Side-chain substitutions in a minibinder against a Hymenobacter BLUF protein

Our target is a Hymenobacter protein of the BLUF family, the sensors of blue light using FAD: MYHLVYTSTATMAFSIAELQQFLVWWRANNEQLGVTGLLLYSNEGDIIQVLEGGQPQVEGLFAVIEHDSRHRNVIKLAAGPIEQRLFGEWAMGFRMLNSAAFHSLAGYTDPAAPTFLPAAPVGADSDLLYLLREFANAHPQELPR

Our starting design is a minibinder of 84 residues: SLYEILHILLKIIAYYYKKVSIEPGKLSDDELEAAKSMYRRALRMAKIVVRIMRKKGMVVEDVVKDEGDEGVKAALEYVKRLVQ

This is the structural model for those sequences.
């Protein structure tokens, strides 16, 4: 089992319809490859994504992602073998960090909800979960209340 | 590890700072903008990582304890200032 974590910047603001189309494509493509993970997307266009799967599938997918014109400034933060998936029960998860407009999107989860991120493995602090939480906290929720 | 992640980010910051600030005449306009964008992204992420390391009580300076590159060391000092 292998994981890869990267951060990037979207080159355009996405409409709801564009995000729905991306999510359908991303979930179908990753399911075909046996890839699980999570993508965090902010209204400012900041992205962090975790990919989990077989090494050839994850590396091949990242090569496609790296050349995708819909984002730039791709930085690989981590890559390597892992003992088990962290997001194995999450097809390709998507979390929008700071927009009320996206609360109706399929798969939207409130960043403040306890289920926003998976639980760490028993007795472990996951540096990745800390990174994802702090990435989310750096994009404050400006949702209407 | 967070040390490895921060070290990667500092190398990126130092590399692109040099391209943007010291040697910009070697780049086309598109290459210069890409370099500036990489610098800004790496800097933003490095600030996040330093915040996490401080909250966990880690010694951030250990990331450069064996580092010979002065640009990488300077990048850490700059990031630390920004997280204040």
């Amino acid at each position: 089992m292998y994981h890869l974590v990267y951060t990037s910047t979207a080159t355009m603001a996405f409409s709801i319809a564009e995000l729905q189309q991306f999510l359908v494509w991303w979930r179908a493509n990753n399911e075909q490859l046996g890839v699980t993970g999570l993508l965090l997307y902010s209204n400012e266009g900041d992205i962090i994504q975790v990919l989990e799967g077989g090494q050839p599938q994850v590396e091949g997918l990242f090569a496609v992602i790296e050349h995708d014109s819909r984002h730039r400034n791709v930085i690989k933060l981590a890559a390597g073998p892992i003992e088990q998936r962290l997001f194995g029960e999450w097809a390709m998860g998507f979390r929008m960090l700071n927009s009320a407009a996206f609360h109706s999107l399929a798969g939207y989860t409130d960043p403040a909800a306890p289920t926003f991120l998976p639980a760490a493995p028993v007795g472990a602090d996951s540096d990745l979960l800390y990174l994802l939480r702090e990435f989310a906290n750096a994009h404050p929720q400006e949702l209407p209340r | 590890s967070l040390y490895e992640i921060l070290h990667i980010l500092l190398k990126i910051i130092a590399y692109y700072y040099k391209k943007v600030s010291i040697e910009p005449g070697k780049l086309s306009d598109d290459e210069l903008e890409a370099a500036k964008s990489m610098y800004r992204r790496a800097l933003r992420m490095a600030k996040i990582v330093v915040r996490i390391m401080r909250k966990k009580g880690m010694v951030v300076e250990d990331v450069v304890k064996d580092e010979g590159d002065e640009g990488v060391k300077a990048a850490l000092e700059y990031v630390k200032r920004l997280v204040q």

Let's look at the site. The target's strands present T7, S8, T9, D46, I75 and L77, beside a loop carrying R72 and N73, while a helical stretch supplies D127, Y130, L131, E134 and F135. The binder's first helix contributes positions 2 to 12, and its second runs across the site through position 56.

All the structures and binding effects here are computed, and none is measured. We compare each variant with the parent, the best design so far.

1. We begin with S37A/R41E. The binder's S37 grazes the target's R72 and N73, while R41 hydrogen-bonds to T7, T9 and the S8 backbone and forms a salt bridge with D46. The variant is predicted to bind about as tightly as the parent, which we keep. E41 rests on I75, loses those polar bonds and brings a like charge near D46. The contacts don't explain why this is tolerated.

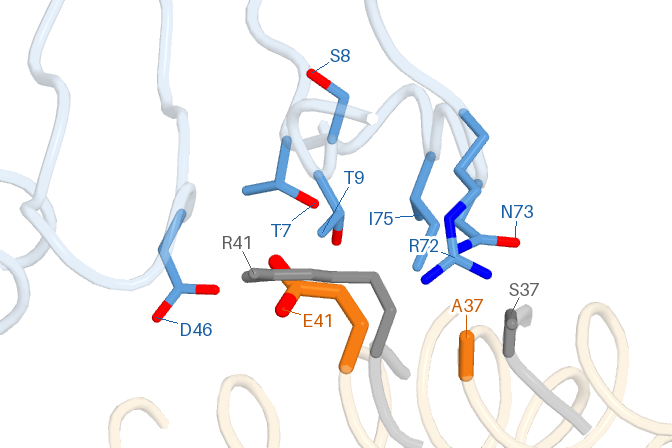
S37A/R41E near target T7, T9, D46, R72 and N73, with old side chains gray, new ones orange and target residues blue. Only one of the repeated predictions is pictured each time, with dashes for its possible hydrogen bonds; the discussion ignores those that don't recur across predictions.

2. Next we examine I52F, where the isoleucine sits against the target's Y130, L131 and E134. Predicted binding is diminished. The variant cannot be placed reliably, so we can only suspect that the ring fits poorly in this parent.

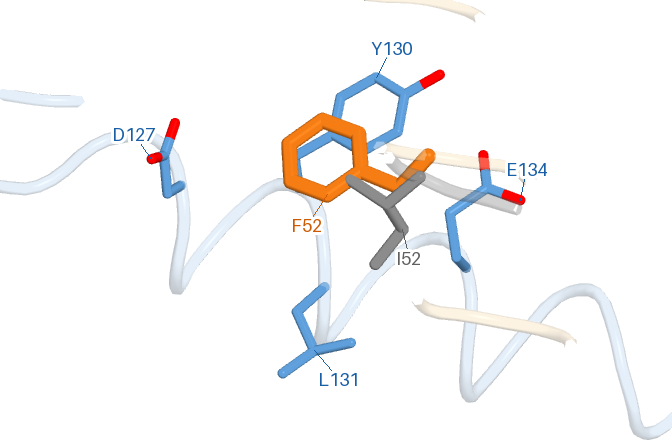
I52F beside target D127, Y130, L131 and E134.

3. R44K changes an arginine that forms a salt bridge with the target's D46. Judged against the parent, it confers greatly improved predicted binding, and we carry it forward. Lysine keeps the bridge, while binder L9 gains contact with target I75, and binder M45 with target L131. Perhaps the slimmer charged group lets both helices settle more closely.

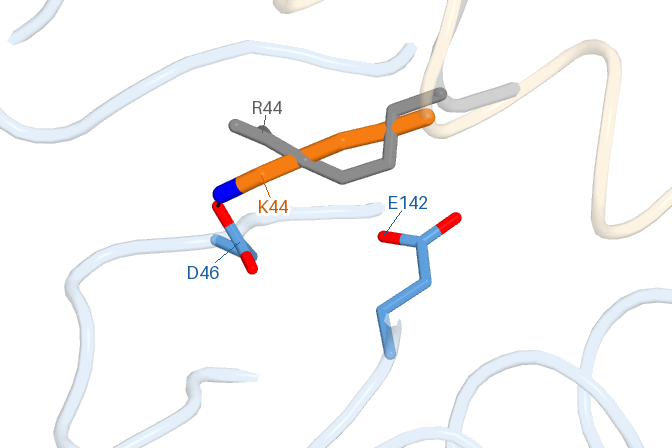
R44K with target D46 and E142.

4. I52K puts a charge where isoleucine meets the target's Y130, L131 and E134. This variant is expected to associate far less readily than the parent. No dependable bound structure emerges, but burying a charge against tyrosine and leucine is plausibly costly.

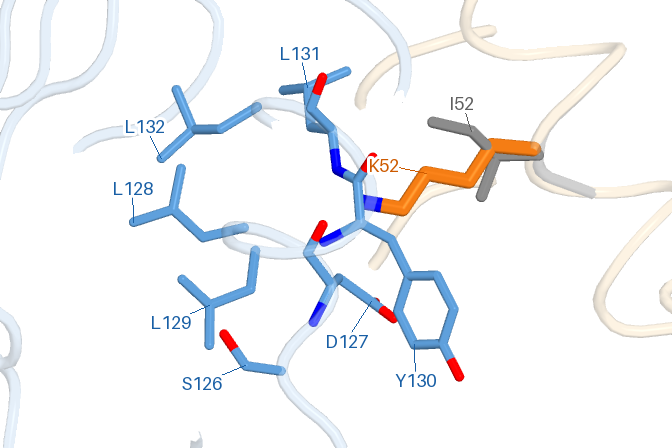
I52K, laid onto the parent's pose, near target D127, Y130 and L131.

5. S37T adds a methyl group to a serine that, in this parent, hydrogen-bonds to the target's R72 and N73. The modelled complex is much less tight than the parent's. Its geometry is uncertain, though a branched side chain may be hard to accommodate against this loop.

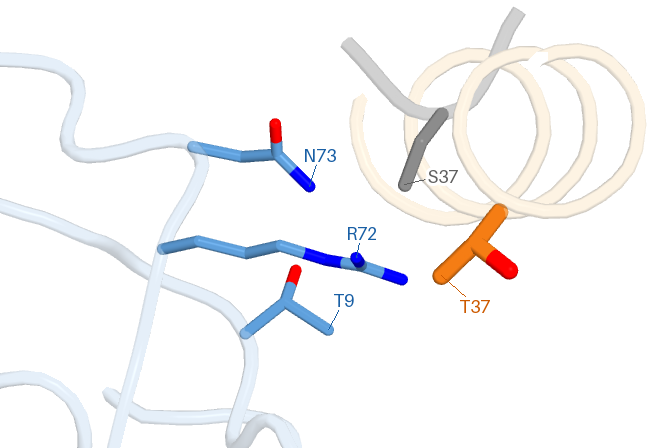
S37T beside target T9, R72 and N73.

6. Now consider R41H. The arginine lies across the target's T7, S8, N73 and I75 and pairs with D46. Predicted binding is enhanced, so H41 joins K44 in the parent. Histidine gives up the salt bridge, keeps hydrogen bonds to T7 and the S8 backbone, and adds one to T9. Binder L2 and M38 gain backbone hydrogen bonds to target D127 and N73, respectively. Removing the long arginine may help the binder seat itself.

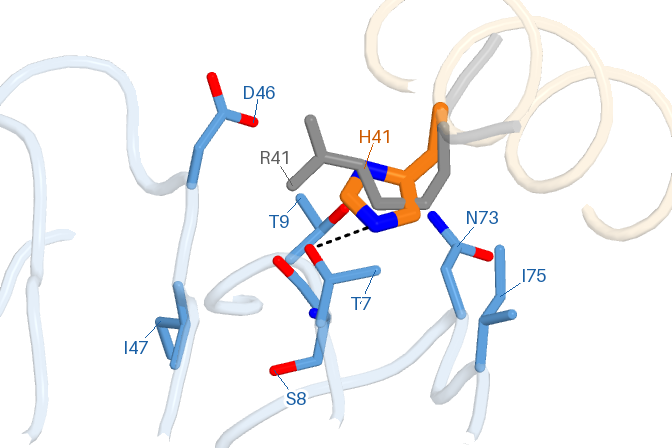
R41H among target T7, S8, T9, D46, N73 and I75.

7. S37E/M38N changes both the serine bonded to the target's loop and a methionine lying on the target's N73 and I75. Relative to the parent, the pair confers sharply diminished predicted binding. E37 trades its hydrogen bonds for a salt bridge with R72, and N38 hydrogen-bonds to N73 but leaves I75. Either loss could be responsible.

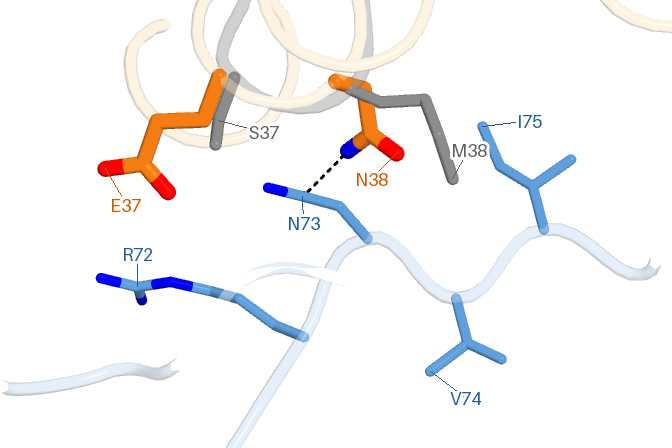
S37E/M38N with target R72, N73, V74 and I75.

8. M38S/V49L replaces that same methionine, along with a valine that just brushes the target's L131. The variant is predicted to associate much less readily than the parent. S38 hydrogen-bonds to N73, L49 still only brushes L131, and the binder shifts, with its first helix losing contacts to D127 and I75. Lost methionine packing is a likely cause, though neither substitution at 38 is tested alone.

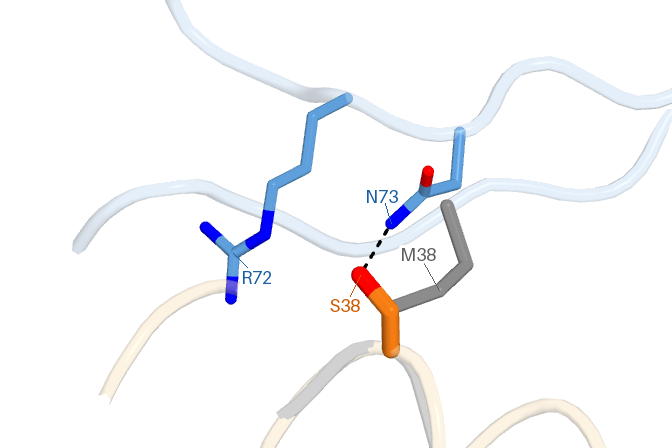
M38S near target R72 and N73, with the parent binder laid onto the variant's pose.

9. In L2V/I52F, we change a leucine touching the target's D127 and the isoleucine on Y130, L131 and E134. The computed complex is about as tight as the parent's. V2 scarcely reaches D127, F52 exchanges L131 for D127, and binder K56 loses its salt bridge there. So phenylalanine can be accommodated, although we can't say whether V2 or the newer parent makes that possible.

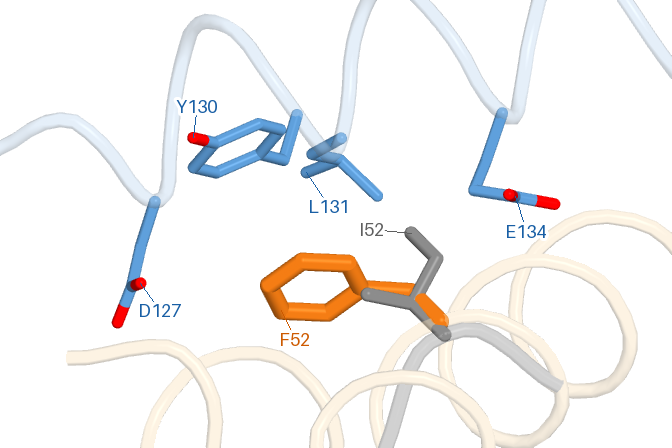
I52F with target D127, Y130, L131 and E134.

10. Here we examine I5M/H41A. Binder I5 touches the target's L77, and H41 bonds to T7, S8 and T9. Predicted binding is essentially unaffected. M5 reaches L131 as well as L77, while A41 retains only contact with N73. Histidine's hydrogen bonds appear dispensable, at least alongside M5.

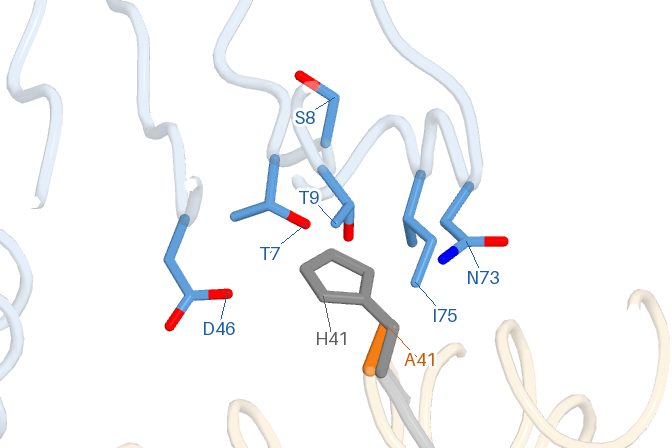
H41A among target T7, S8, T9, N73 and I75.

11. I5M/I12V alters two first-helix isoleucines, which rest on the target's L77 and I75, respectively. Judged against the parent, it confers no clear change in predicted binding. M5 again adds L131, while the shorter V12 nearly loses I75. The two effects may cancel, or both may be small.

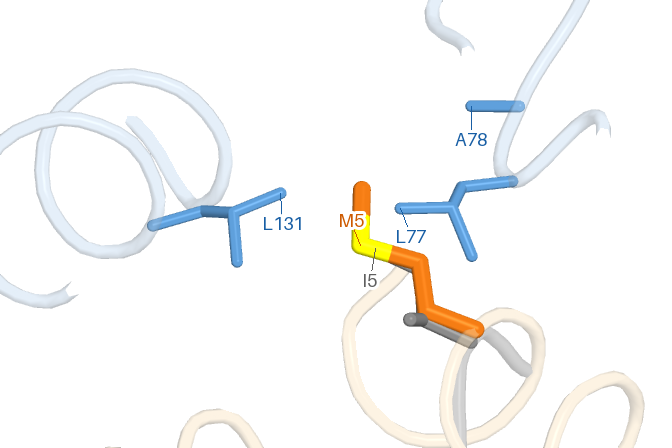
I5M beside target L77, A78 and L131.

12. Now we take I5M alone, replacing the isoleucine on the target's L77. It is expected to associate about as readily as the parent, which stays in place. Methionine spans L77 and L131, but that extra reach apparently adds little by itself.

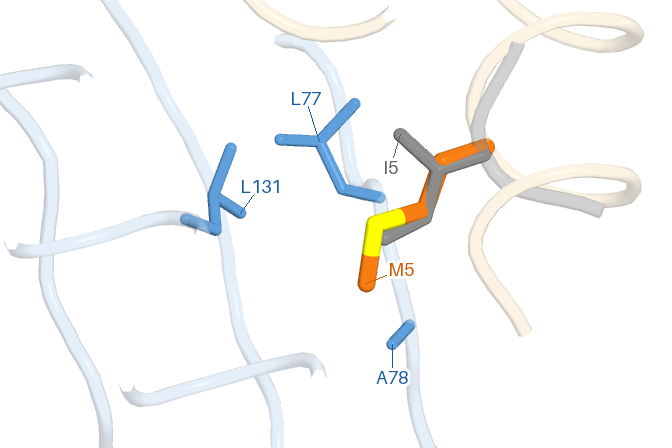
I5M with target L77, A78 and L131.

13. I5M/I52A combines that substitution over the target's L77 with trimming the isoleucine on Y130, L131 and E134. The predicted complex is tighter than the parent's, and we carry both substitutions forward. A52 keeps Y130 and E134, M5 covers L131, and binder K55 now lies against Y130 and E134. Since I5M alone is neutral, alanine seems to make the difference, perhaps by allowing a closer approach. Whether it needs M5 is untested.

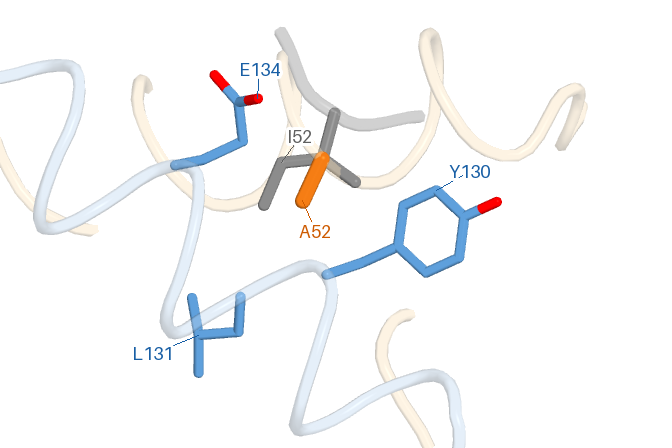
I52A against target Y130, L131 and E134.

14. We turn to I12T, which puts a small polar residue where isoleucine meets the target's I75. Computed binding is about unchanged. T12 makes only glancing contact, and binder H41 also loses touch with I75. Together with the valine result, this suggests that position 12 contributes modestly.

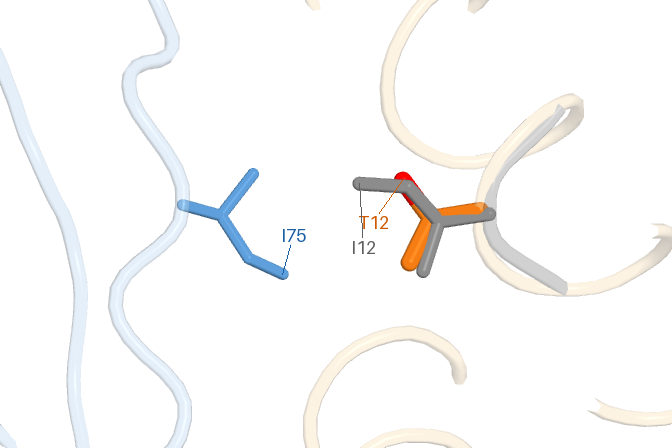
I12T beside target I75.

15. H41Y enlarges the ring that bonds to the target's T7, S8 and T9. Compared with the parent, it confers no appreciable change in predicted binding. Tyrosine keeps the bonds to T7 and the S8 backbone, loses T9 and I75, and picks up D46. This position seems to accept quite different sets of contacts.

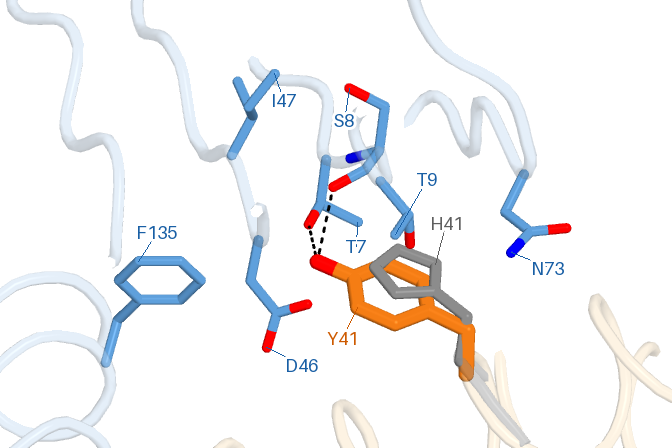
H41Y among target T7, S8, T9, D46 and N73.

16. K56L replaces a lysine that hydrogen-bonds to the target's S126, forms a salt bridge with D127 and leans on Y130. The variant is modelled to associate about as readily as the parent, which we retain. Leucine still touches D127 and Y130, and binder L2 and V49 gain contact with L131. Added nonpolar packing may offset the lost polar bonds.

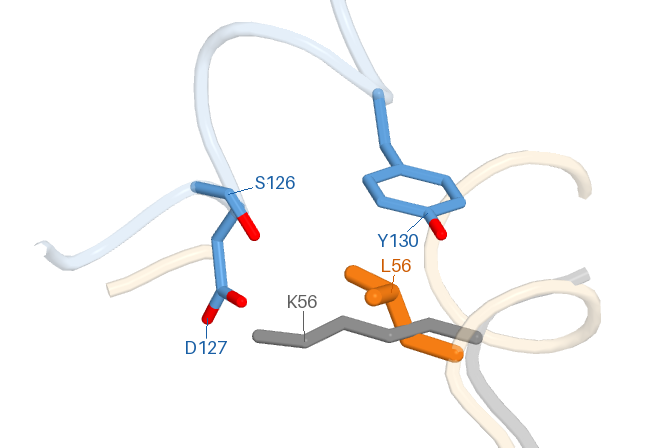
K56L with target S126, D127 and Y130.

The best design overall is therefore variant 13, which carries I5M/R41H/R44K/I52A and is predicted to bind far better than the start, with a confidently modelled interface: SLYEMLHILLKIIAYYYKKVSIEPGKLSDDELEAAKSMYRHALKMAKIVVRAMRKKGMVVEDVVKDEGDEGVKAALEYVKRLVQ

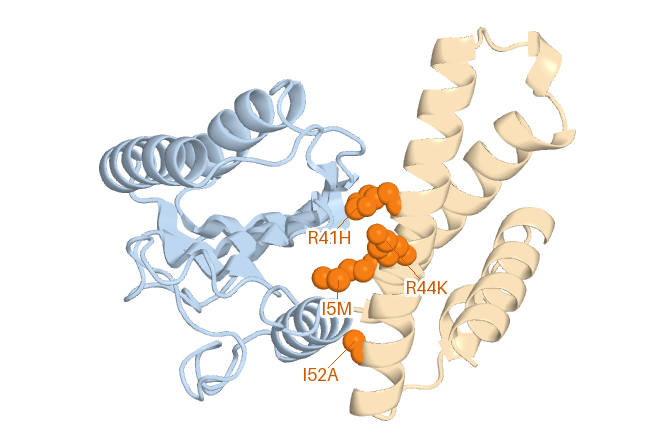
The whole final complex, with the target pale blue, the binder pale orange and the side chains of I5M/R41H/R44K/I52A as orange spheres.

So what does this target want from a binder? The predictions favor nonpolar cover for its I75 and L77, supplied by binder M5, I8, L9, I12 and M38, and for its F135, supplied by M45 and I48. At the target's R72 and N73, they favor a small hydrogen-bonding serine at 37 next to methionine at 38.

Opposite the target's D46, they favor lysine over arginine at 44, the largest gain from one substitution. Histidine outperforms arginine at 41, although tyrosine, or alanine alongside M5, does about as well. Against the target's Y130 and E134, they favor alanine at 52, with M5 covering L131. Binder K55 and K56 pair with the target's E134 and D127, though leucine also serves at 56.

Finally, the predictions argue against lysine at 52 and threonine at 37, and they show no benefit from phenylalanine at 52. They also caution against glutamate at 37 and short polar residues at 38, with the caveat that we see those only in paired substitutions.